Designing a minibinder against a Bacteroidota histidine kinase region

The target is a Bacteroidota protein containing a signal transduction histidine kinase internal region, and the sequence used here may be just one domain of it.

Target sequence: MAGELKFAETYVRLQQTRFERGLLVNFLVPEEYYHRKIAPVTLQNMIENAIKHNIIDEESPLEIDIYSEDDYIVVRNNLQKKNFVETSNRQGLNNLQSLYHYLSDRAVEIEENKNYFMVKIPLL

Starting minibinder, 91 residues: MTRKERRRRALERLEEAAQSGDPAQAFAFLRDFINFLIDVLDDDDDDDDDDDYFTDEELEELLEVAKNLVSPDQFEILARLVAAYRRRRRQ

The predicted pose of the binder on its target:
Amino acid sequence: MAGELKFAETYVRLQQTRFERGLLVNFLVPEEYYHRKIAPVTLQNMIENAIKHNIIDEESPLEIDIYSEDDYIVVRNNLQKKNFVETSNRQGLNNLQSLYHYLSDRAVEIEENKNYFMVKIPLL
Amino acid sequence: MTRKERRRRALERLEEAAQSGDPAQAFAFLRDFINFLIDVLDDDDDDDDDDDYFTDEELEELLEVAKNLVSPDQFEILARLVAAYRRRRRQ
């Protein structure tokens, strides 16, 4: 977990050079979860999905929260949808769902409502 | 994109990731490598074209580069996927 969080922070820093204050990412994973495991590039794929499918603007920033809940890592963002995004959103996550099918008895969970889009990854 | 094209793209990413300390190239390499493994593991069809699959030598090169890019725990997870891939190809 610690190494994956470092890789995700580096990726976020690169994206923030492009989007500046329009992209806000909060890393809220407690240290007690740092020994838990996720597959390589898991967080980057979820962050990339959020960036690709939402409007990013300094007056209306995209905010991404990364936290732990039960035995999951959660990536949640506010919804600022682009008009054509719903089908692409699921395609962007299909490979992630397939990967975790081979790694865990628990599935990736995806939730969307009027306020947020959320992906829950089972800890390995 | 065909499996031959995905294999070629993953091998191109290998050379880029090996030459650079750029995190973006490391991400692209790992993503394409893992996605290719999953594509083969999800497919019930056995394809008799050898160009649709990594050779053992290519797979060893891919693993060696990945080992330098990920933590030991992440490499263990990746090695489990590669072991499953090898079993699928040999059976």

The site includes a target loop running through K37, I38, A39, P40 and V41. Nearby helices contribute E4, F7 and T10, then Q44, N45 and E48, and a stretch bearing N95, S98, L99, Y102 and L103. The binder meets this surface mainly with helices 2 and 4.

Every structure and effect described here is a prediction, with no binding measurements behind it. Each mutant is built from the working design, the best so far, and replaces it only by scoring above it. Mutated positions always belong to the binder.

The first mutant combines N35→S, E76→K and R80→H. N35 in helix 2 rests against target N95, while in helix 4, E76 grazes target K37 and R80 grazes target Y102 and L103. Predicted binding is much weaker. No reliable pose emerges, so new contacts cannot be read, though a lysine at 76 might repel target K37.

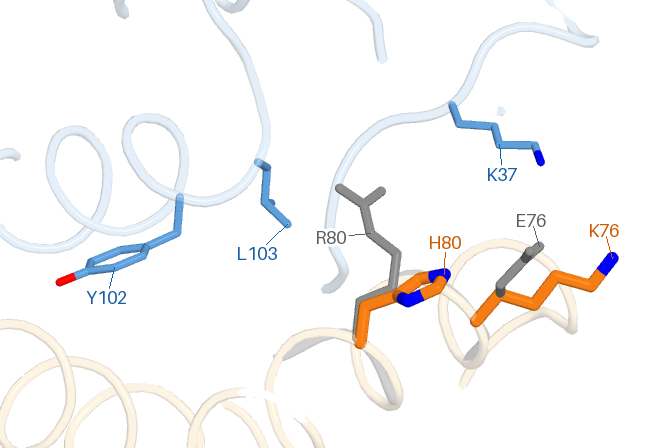
R80→H and E76→K overlaid on the earlier pose near target K37, Y102 and L103, with old side chains gray, new ones orange and target residues blue. Throughout, dashed lines are the polar contacts of just the one model drawn; the description keeps to bonds found in a majority of the models.

Next come F27→K and D42→E, both in helix 2. F27 lies against target V41, Q44 and E48, and D42 hydrogen-bonds to target S98 and Y102. The pair is predicted to destabilize the complex severely. The pose is uncertain, but lysine gives up a broad aromatic face and glutamate may overreach the hydrogen-bond partners.

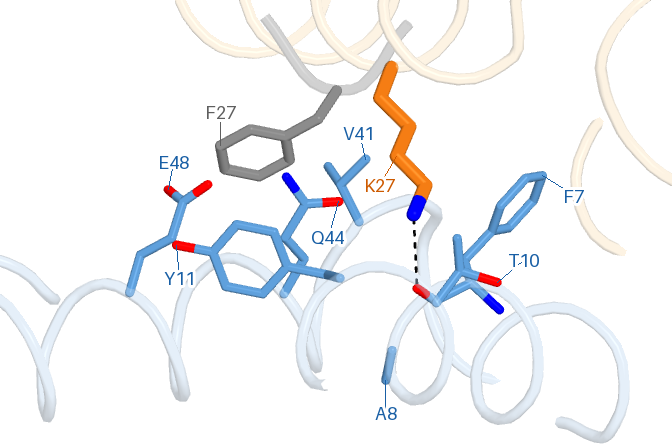
F27→K among target F7, Y11, V41, Q44 and E48.

A24→I and L41→F enlarge two helix 2 residues. A24 just reaches target L14, and L41 leans on target Y102 while hydrogen-bonding to it through the backbone. This mutant scores far below the working design. It has no dependable pose, and crowding at either position is only a guess.

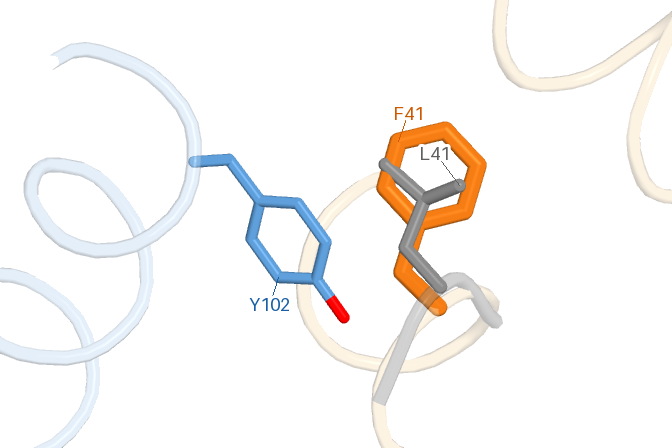
L41→F overlaid on the earlier pose beside target Y102.

L41→F is then combined with V70→I and D73→N. The loop residue V70 brushes target P40, and D73 in helix 4 forms a salt bridge with target K37. The modelled interaction gets much weaker, leaving no clear pose. Asparagine removes the bridge's negative charge, but the recurring phenylalanine is also a suspect.

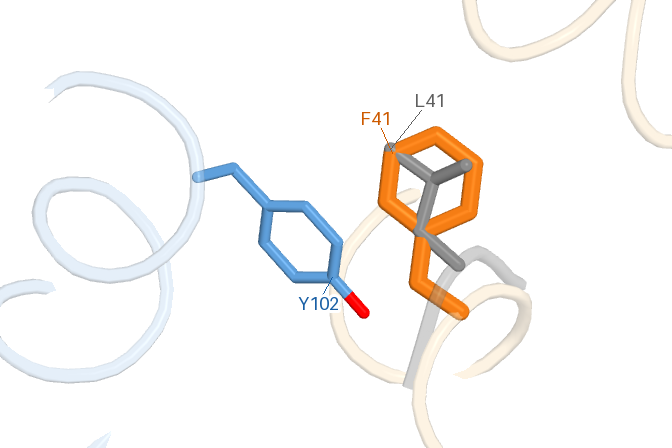
L41→F and target Y102, with the mutant superimposed on the earlier pose.

Another mutant carries A26→M, R31→V and D73→W. In helix 2, A26 grazes target F7 and R31 pairs with target E48, while D73 pairs with target K37. The set is predicted to be strongly deleterious. The binder cannot be placed reliably, perhaps because it loses charge pairing and gains bulk at once.

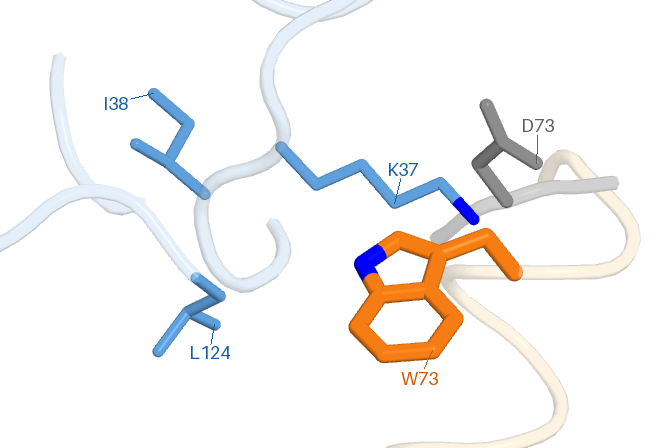
D73→W near target K37, I38 and L124.

V70→N makes the light contact with target P40 polar, and L81→M changes a helix 4 leucine seated on target L99 and L103. Predicted binding is far weaker. With no settled pose the cause is unclear, although flexible methionine may fit this hydrophobic patch less well.

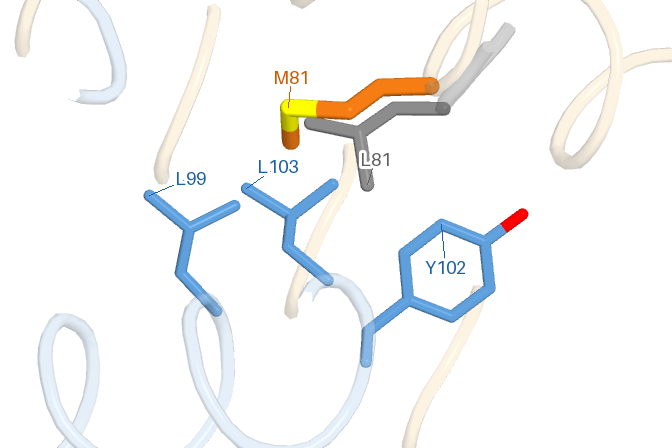
L81→M beside target L99, Y102 and L103.

F27→L replaces the ring on target V41, Q44 and E48. It comes with Q74→R in helix 4, where glutamine hydrogen-bonds to target E4 and touches P40. The mutant scores far below the working design and lacks a trustworthy pose. Leucine may cover too little surface, or arginine may be too long despite its complementary charge.

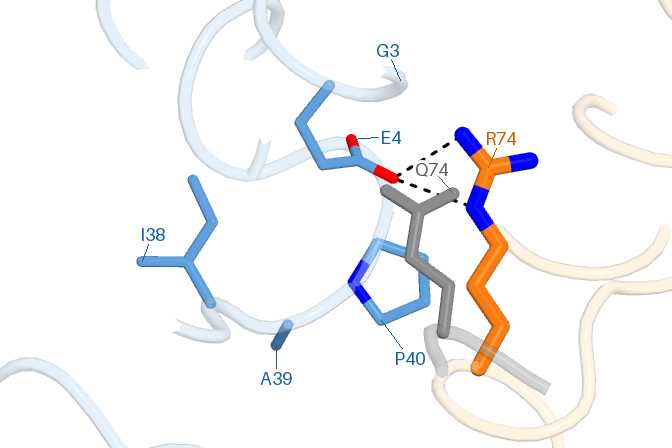
Q74→R near target G3, E4 and P40.

A24→W and V70→M enlarge residues that only skim target L14 and P40, respectively. They are predicted to destabilize the complex greatly. No clear pose is available to explain why, but a light contact need not mean there is room to spare.

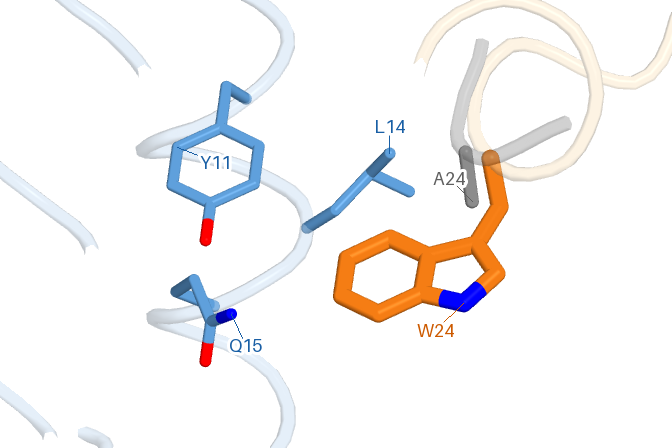
A24→W beside target Y11, L14 and Q15.

L41→W changes the contact with target Y102, and I77→F changes a helix 4 residue nestled among target A39, L103 and L124. The modelled interaction gets far weaker. The pose is unresolved, and either ring could be too large for its place.

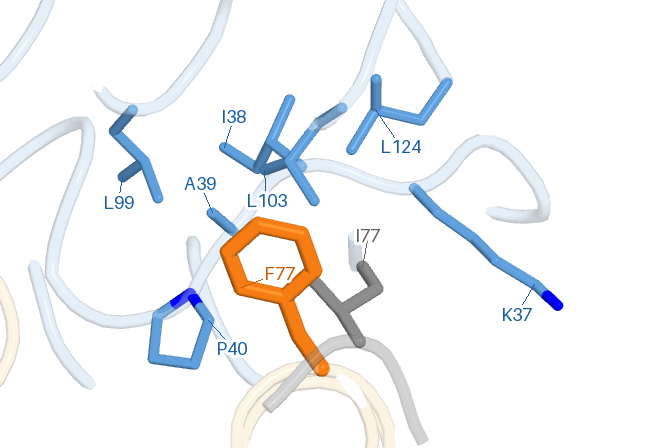
I77→F overlaid on the earlier pose among target A39, P40, L103 and L124.

L41→V, D42→Q and L81→I are tested together. L41 and D42 both hydrogen-bond to target Y102, D42 also bonds to target S98, and L81 covers target L99 and L103. Predicted binding is weaker. V41 of the binder hardly reaches Y102, Q42 merely rests on S98, and I81 keeps only L99. Binder R80 and A84 pick up contacts with Y102, apparently too little to offset the lost hydrogen bonds and packing.

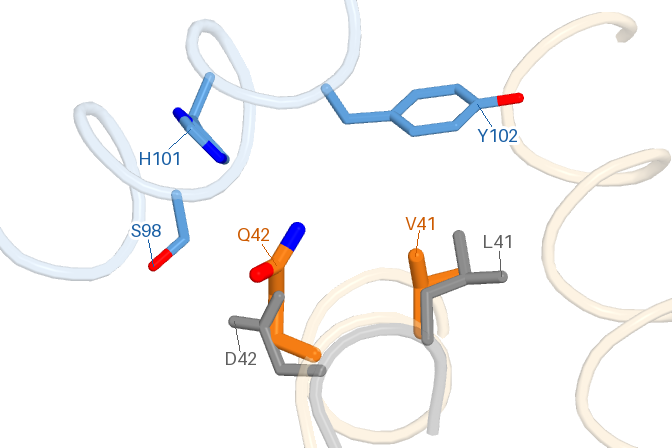
D42→Q and L41→V near target S98, H101 and Y102.

L41→F is now paired with L81→V, altering the leucines on target Y102 and on target L99 and L103. The combination is predicted to be highly deleterious, with no credible pose. Valine may fall short of its partners, though every mutant containing F41 has fared similarly.

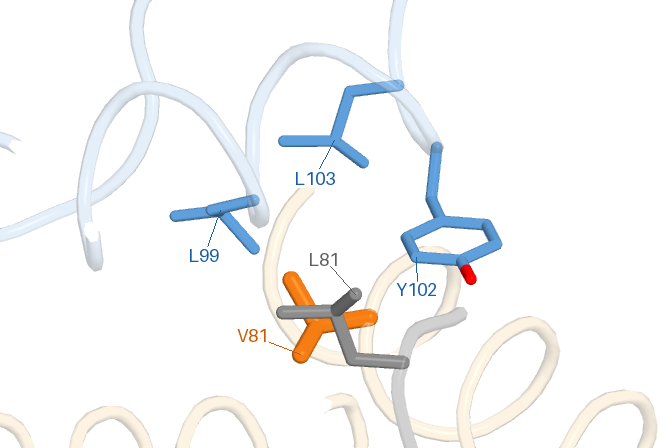
L81→V facing target L99, Y102 and L103.

A26→P alters the alanine grazing target F7, and R31→K alters the arginine paired with target E48. This mutant scores below the working design. K31 keeps the salt bridge, while P26 has no lasting target contact. Proline lacks the amide hydrogen that a helix needs, so a disturbed helix 2 is a plausible cause.

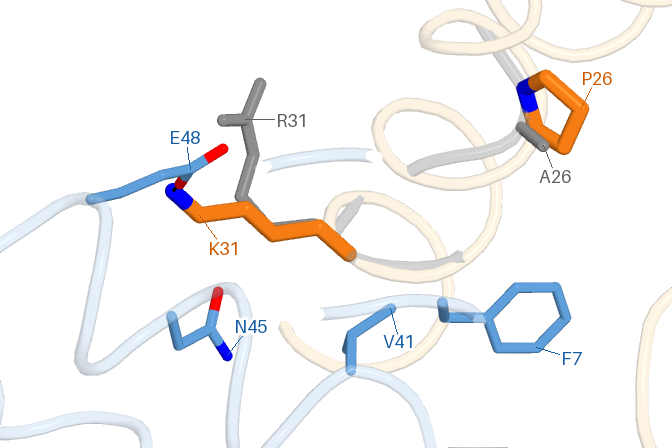
R31→K and A26→P with target F7, V41, N45 and E48.

L30→F changes a helix 2 leucine lying on target F7 and V41, while L41→V shortens the one on target Y102. Predicted binding is much weaker, and the binder's placement is uncertain. The ring may crowd position 30, and valine may again give up contact with Y102.

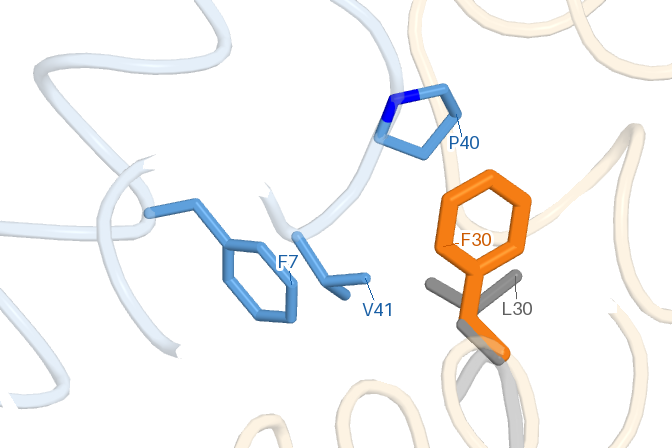
L30→F overlaid on the earlier pose near target F7, P40 and V41.

I34→W, I38→V and D73→W form the next set. In helix 2, binder I34 sits on target P40 and L99, and binder I38 on target S98, L99 and Y102. D73 pairs with target K37. The modelled interaction gets much weaker. Without a firm pose no single mutation can be blamed, though the tryptophans add considerable bulk.

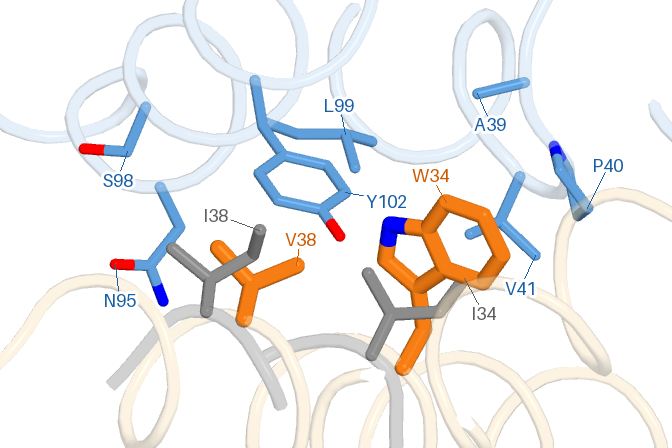
I38→V and I34→W near target P40, S98, L99 and Y102.

I38→D, L41→W and D42→I rework the end of helix 2 that contacts target S98, L99 and Y102. They are predicted to destabilize the complex severely, and no convincing pose remains. Aspartate would bring charge against L99, while isoleucine cannot make the side-chain hydrogen bonds of D42.

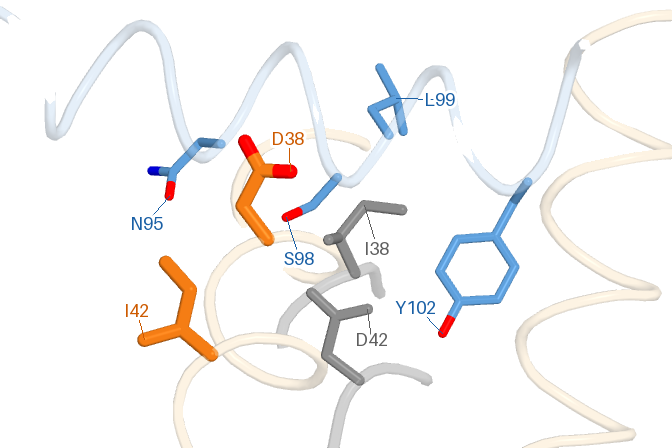
I38→D and D42→I beside target N95, S98, L99 and Y102.

I38→V and I77→V each remove one carbon, the first from the contact with target S98, L99 and Y102, the second from that with target A39, L103 and L124. Predicted binding is stronger, and this becomes the working design. V38 keeps S98 and L99 but leaves Y102. V77 keeps its partners and adds target I38 and P40, suggesting that smaller side chains let the binder settle closer to the loop. The gain comes despite losing the salt bridge from D73 to target K37.

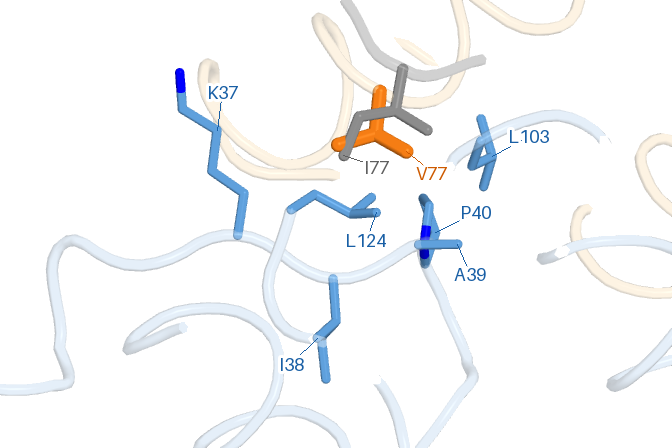
I77→V among target I38, A39, P40, L103 and L124.

F27→Y and Q74→S follow. In this working design F27 touches target F7, T10, Y11 and Q44, and Q74 touches target G3 and P40 and hydrogen-bonds to E4. The pair is predicted to be beneficial and is carried forward. Y27 lies against target Y11, V41, Q44, N45 and E48, and hydrogen-bonds to E48. S74 retains the E4 bond and P40 contact, while binder V70 and L78 take over from V77 on P40. The new hydroxyl bond and a snugger fit of helix 4 may both contribute.

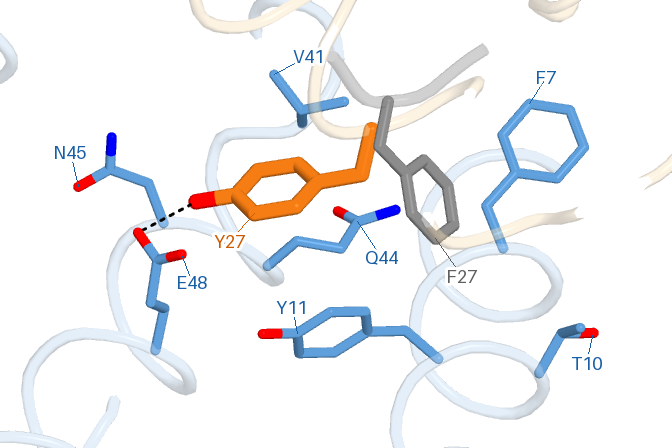
F27→Y among target Y11, V41, Q44, N45 and E48.

L30→I changes the residue on target V41, and I34→Q the one on target P40 and L99. The pair is predicted to be roughly neutral, so the working design stands. I30 adds P40, and Q34 trades L99 for a hydrogen bond to the P40 backbone. Binder V38 regains target Y102, but D42 loses its bond to target S98 and V77 loses target I38. These gains and losses seem to cancel.

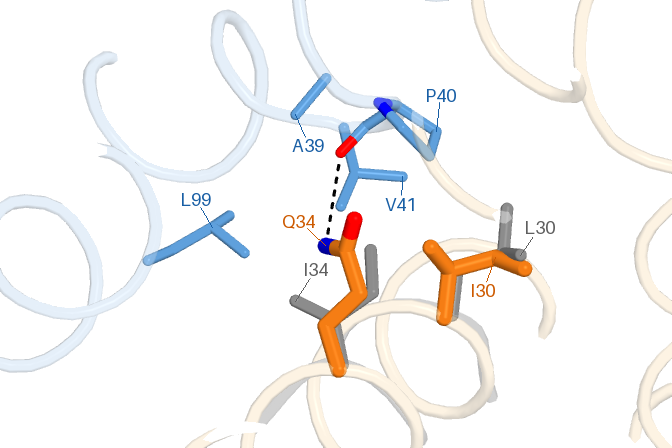
I34→Q and L30→I near target A39, P40, V41 and L99.

R31→N, D52→E and A84→K come next. R31 bridges to target E48, while D52 in a loop and A84 in helix 4 have no persistent target contact. The mutant scores above the working design and replaces it. N31 only grazes target V41 and N45, Y27 loses packing on N45, and E52 remains out of contact. K84 now lies against target Y102. Its long side chain on that ring may outweigh the lost salt bridge, but its effect is not isolated.

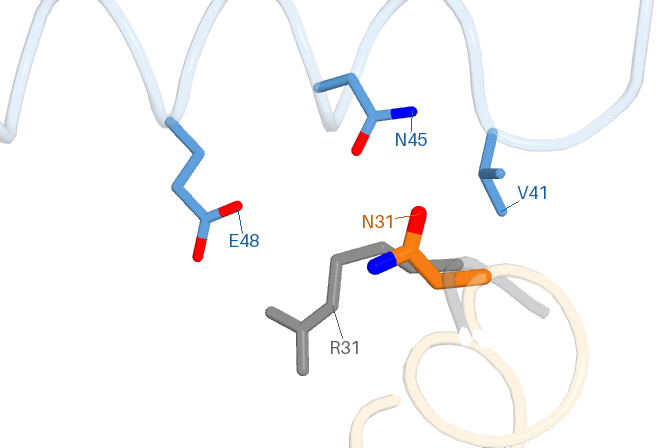
R31→N near target V41, N45 and E48.

This is the best design overall, carrying F27→Y, R31→N, I38→V, D52→E, Q74→S, I77→V and A84→K. Its predicted binding is much stronger than that of the starting design, and its interface is modelled with confidence.

Final sequence: MTRKERRRRALERLEEAAQSGDPAQAYAFLNDFINFLVDVLDDDDDDDDDDEYFTDEELEELLEVAKNLVSPDSFEVLARLVAKYRRRRRQ

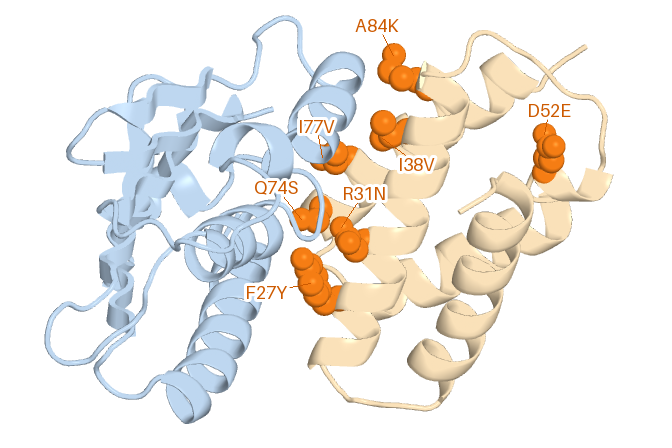
The final complex, with the target pale blue, the binder pale orange and side chains that differ from the start as orange spheres.

For this target, the predictions favor modestly sized hydrophobic side chains over P40, V41, L99 and L103, supplied by binder L30, I34, V38, V77, L78 and L81. Positions 30 and 34 also tolerate isoleucine and glutamine as a pair. Position 27 favors an aromatic ring, particularly tyrosine, which hydrogen-bonds to target N45 and E48 in the final model. Position 74 suits a small polar residue that bonds to target E4 and the I38 backbone. Around target Y102, the favored arrangement keeps L41 and D42 and adds K84. The original salt bridges from positions 31 and 73 appear dispensable, although binder E76 pairs with target K37 in the final model.

The predictions disfavor large rings at 24, 30, 34, 41, 73 and 77, charge at 27 or 38, proline within helix 2, and replacing L41, D42 or L81. Because every mutant combines mutations, these preferences are inferences from groups of changes.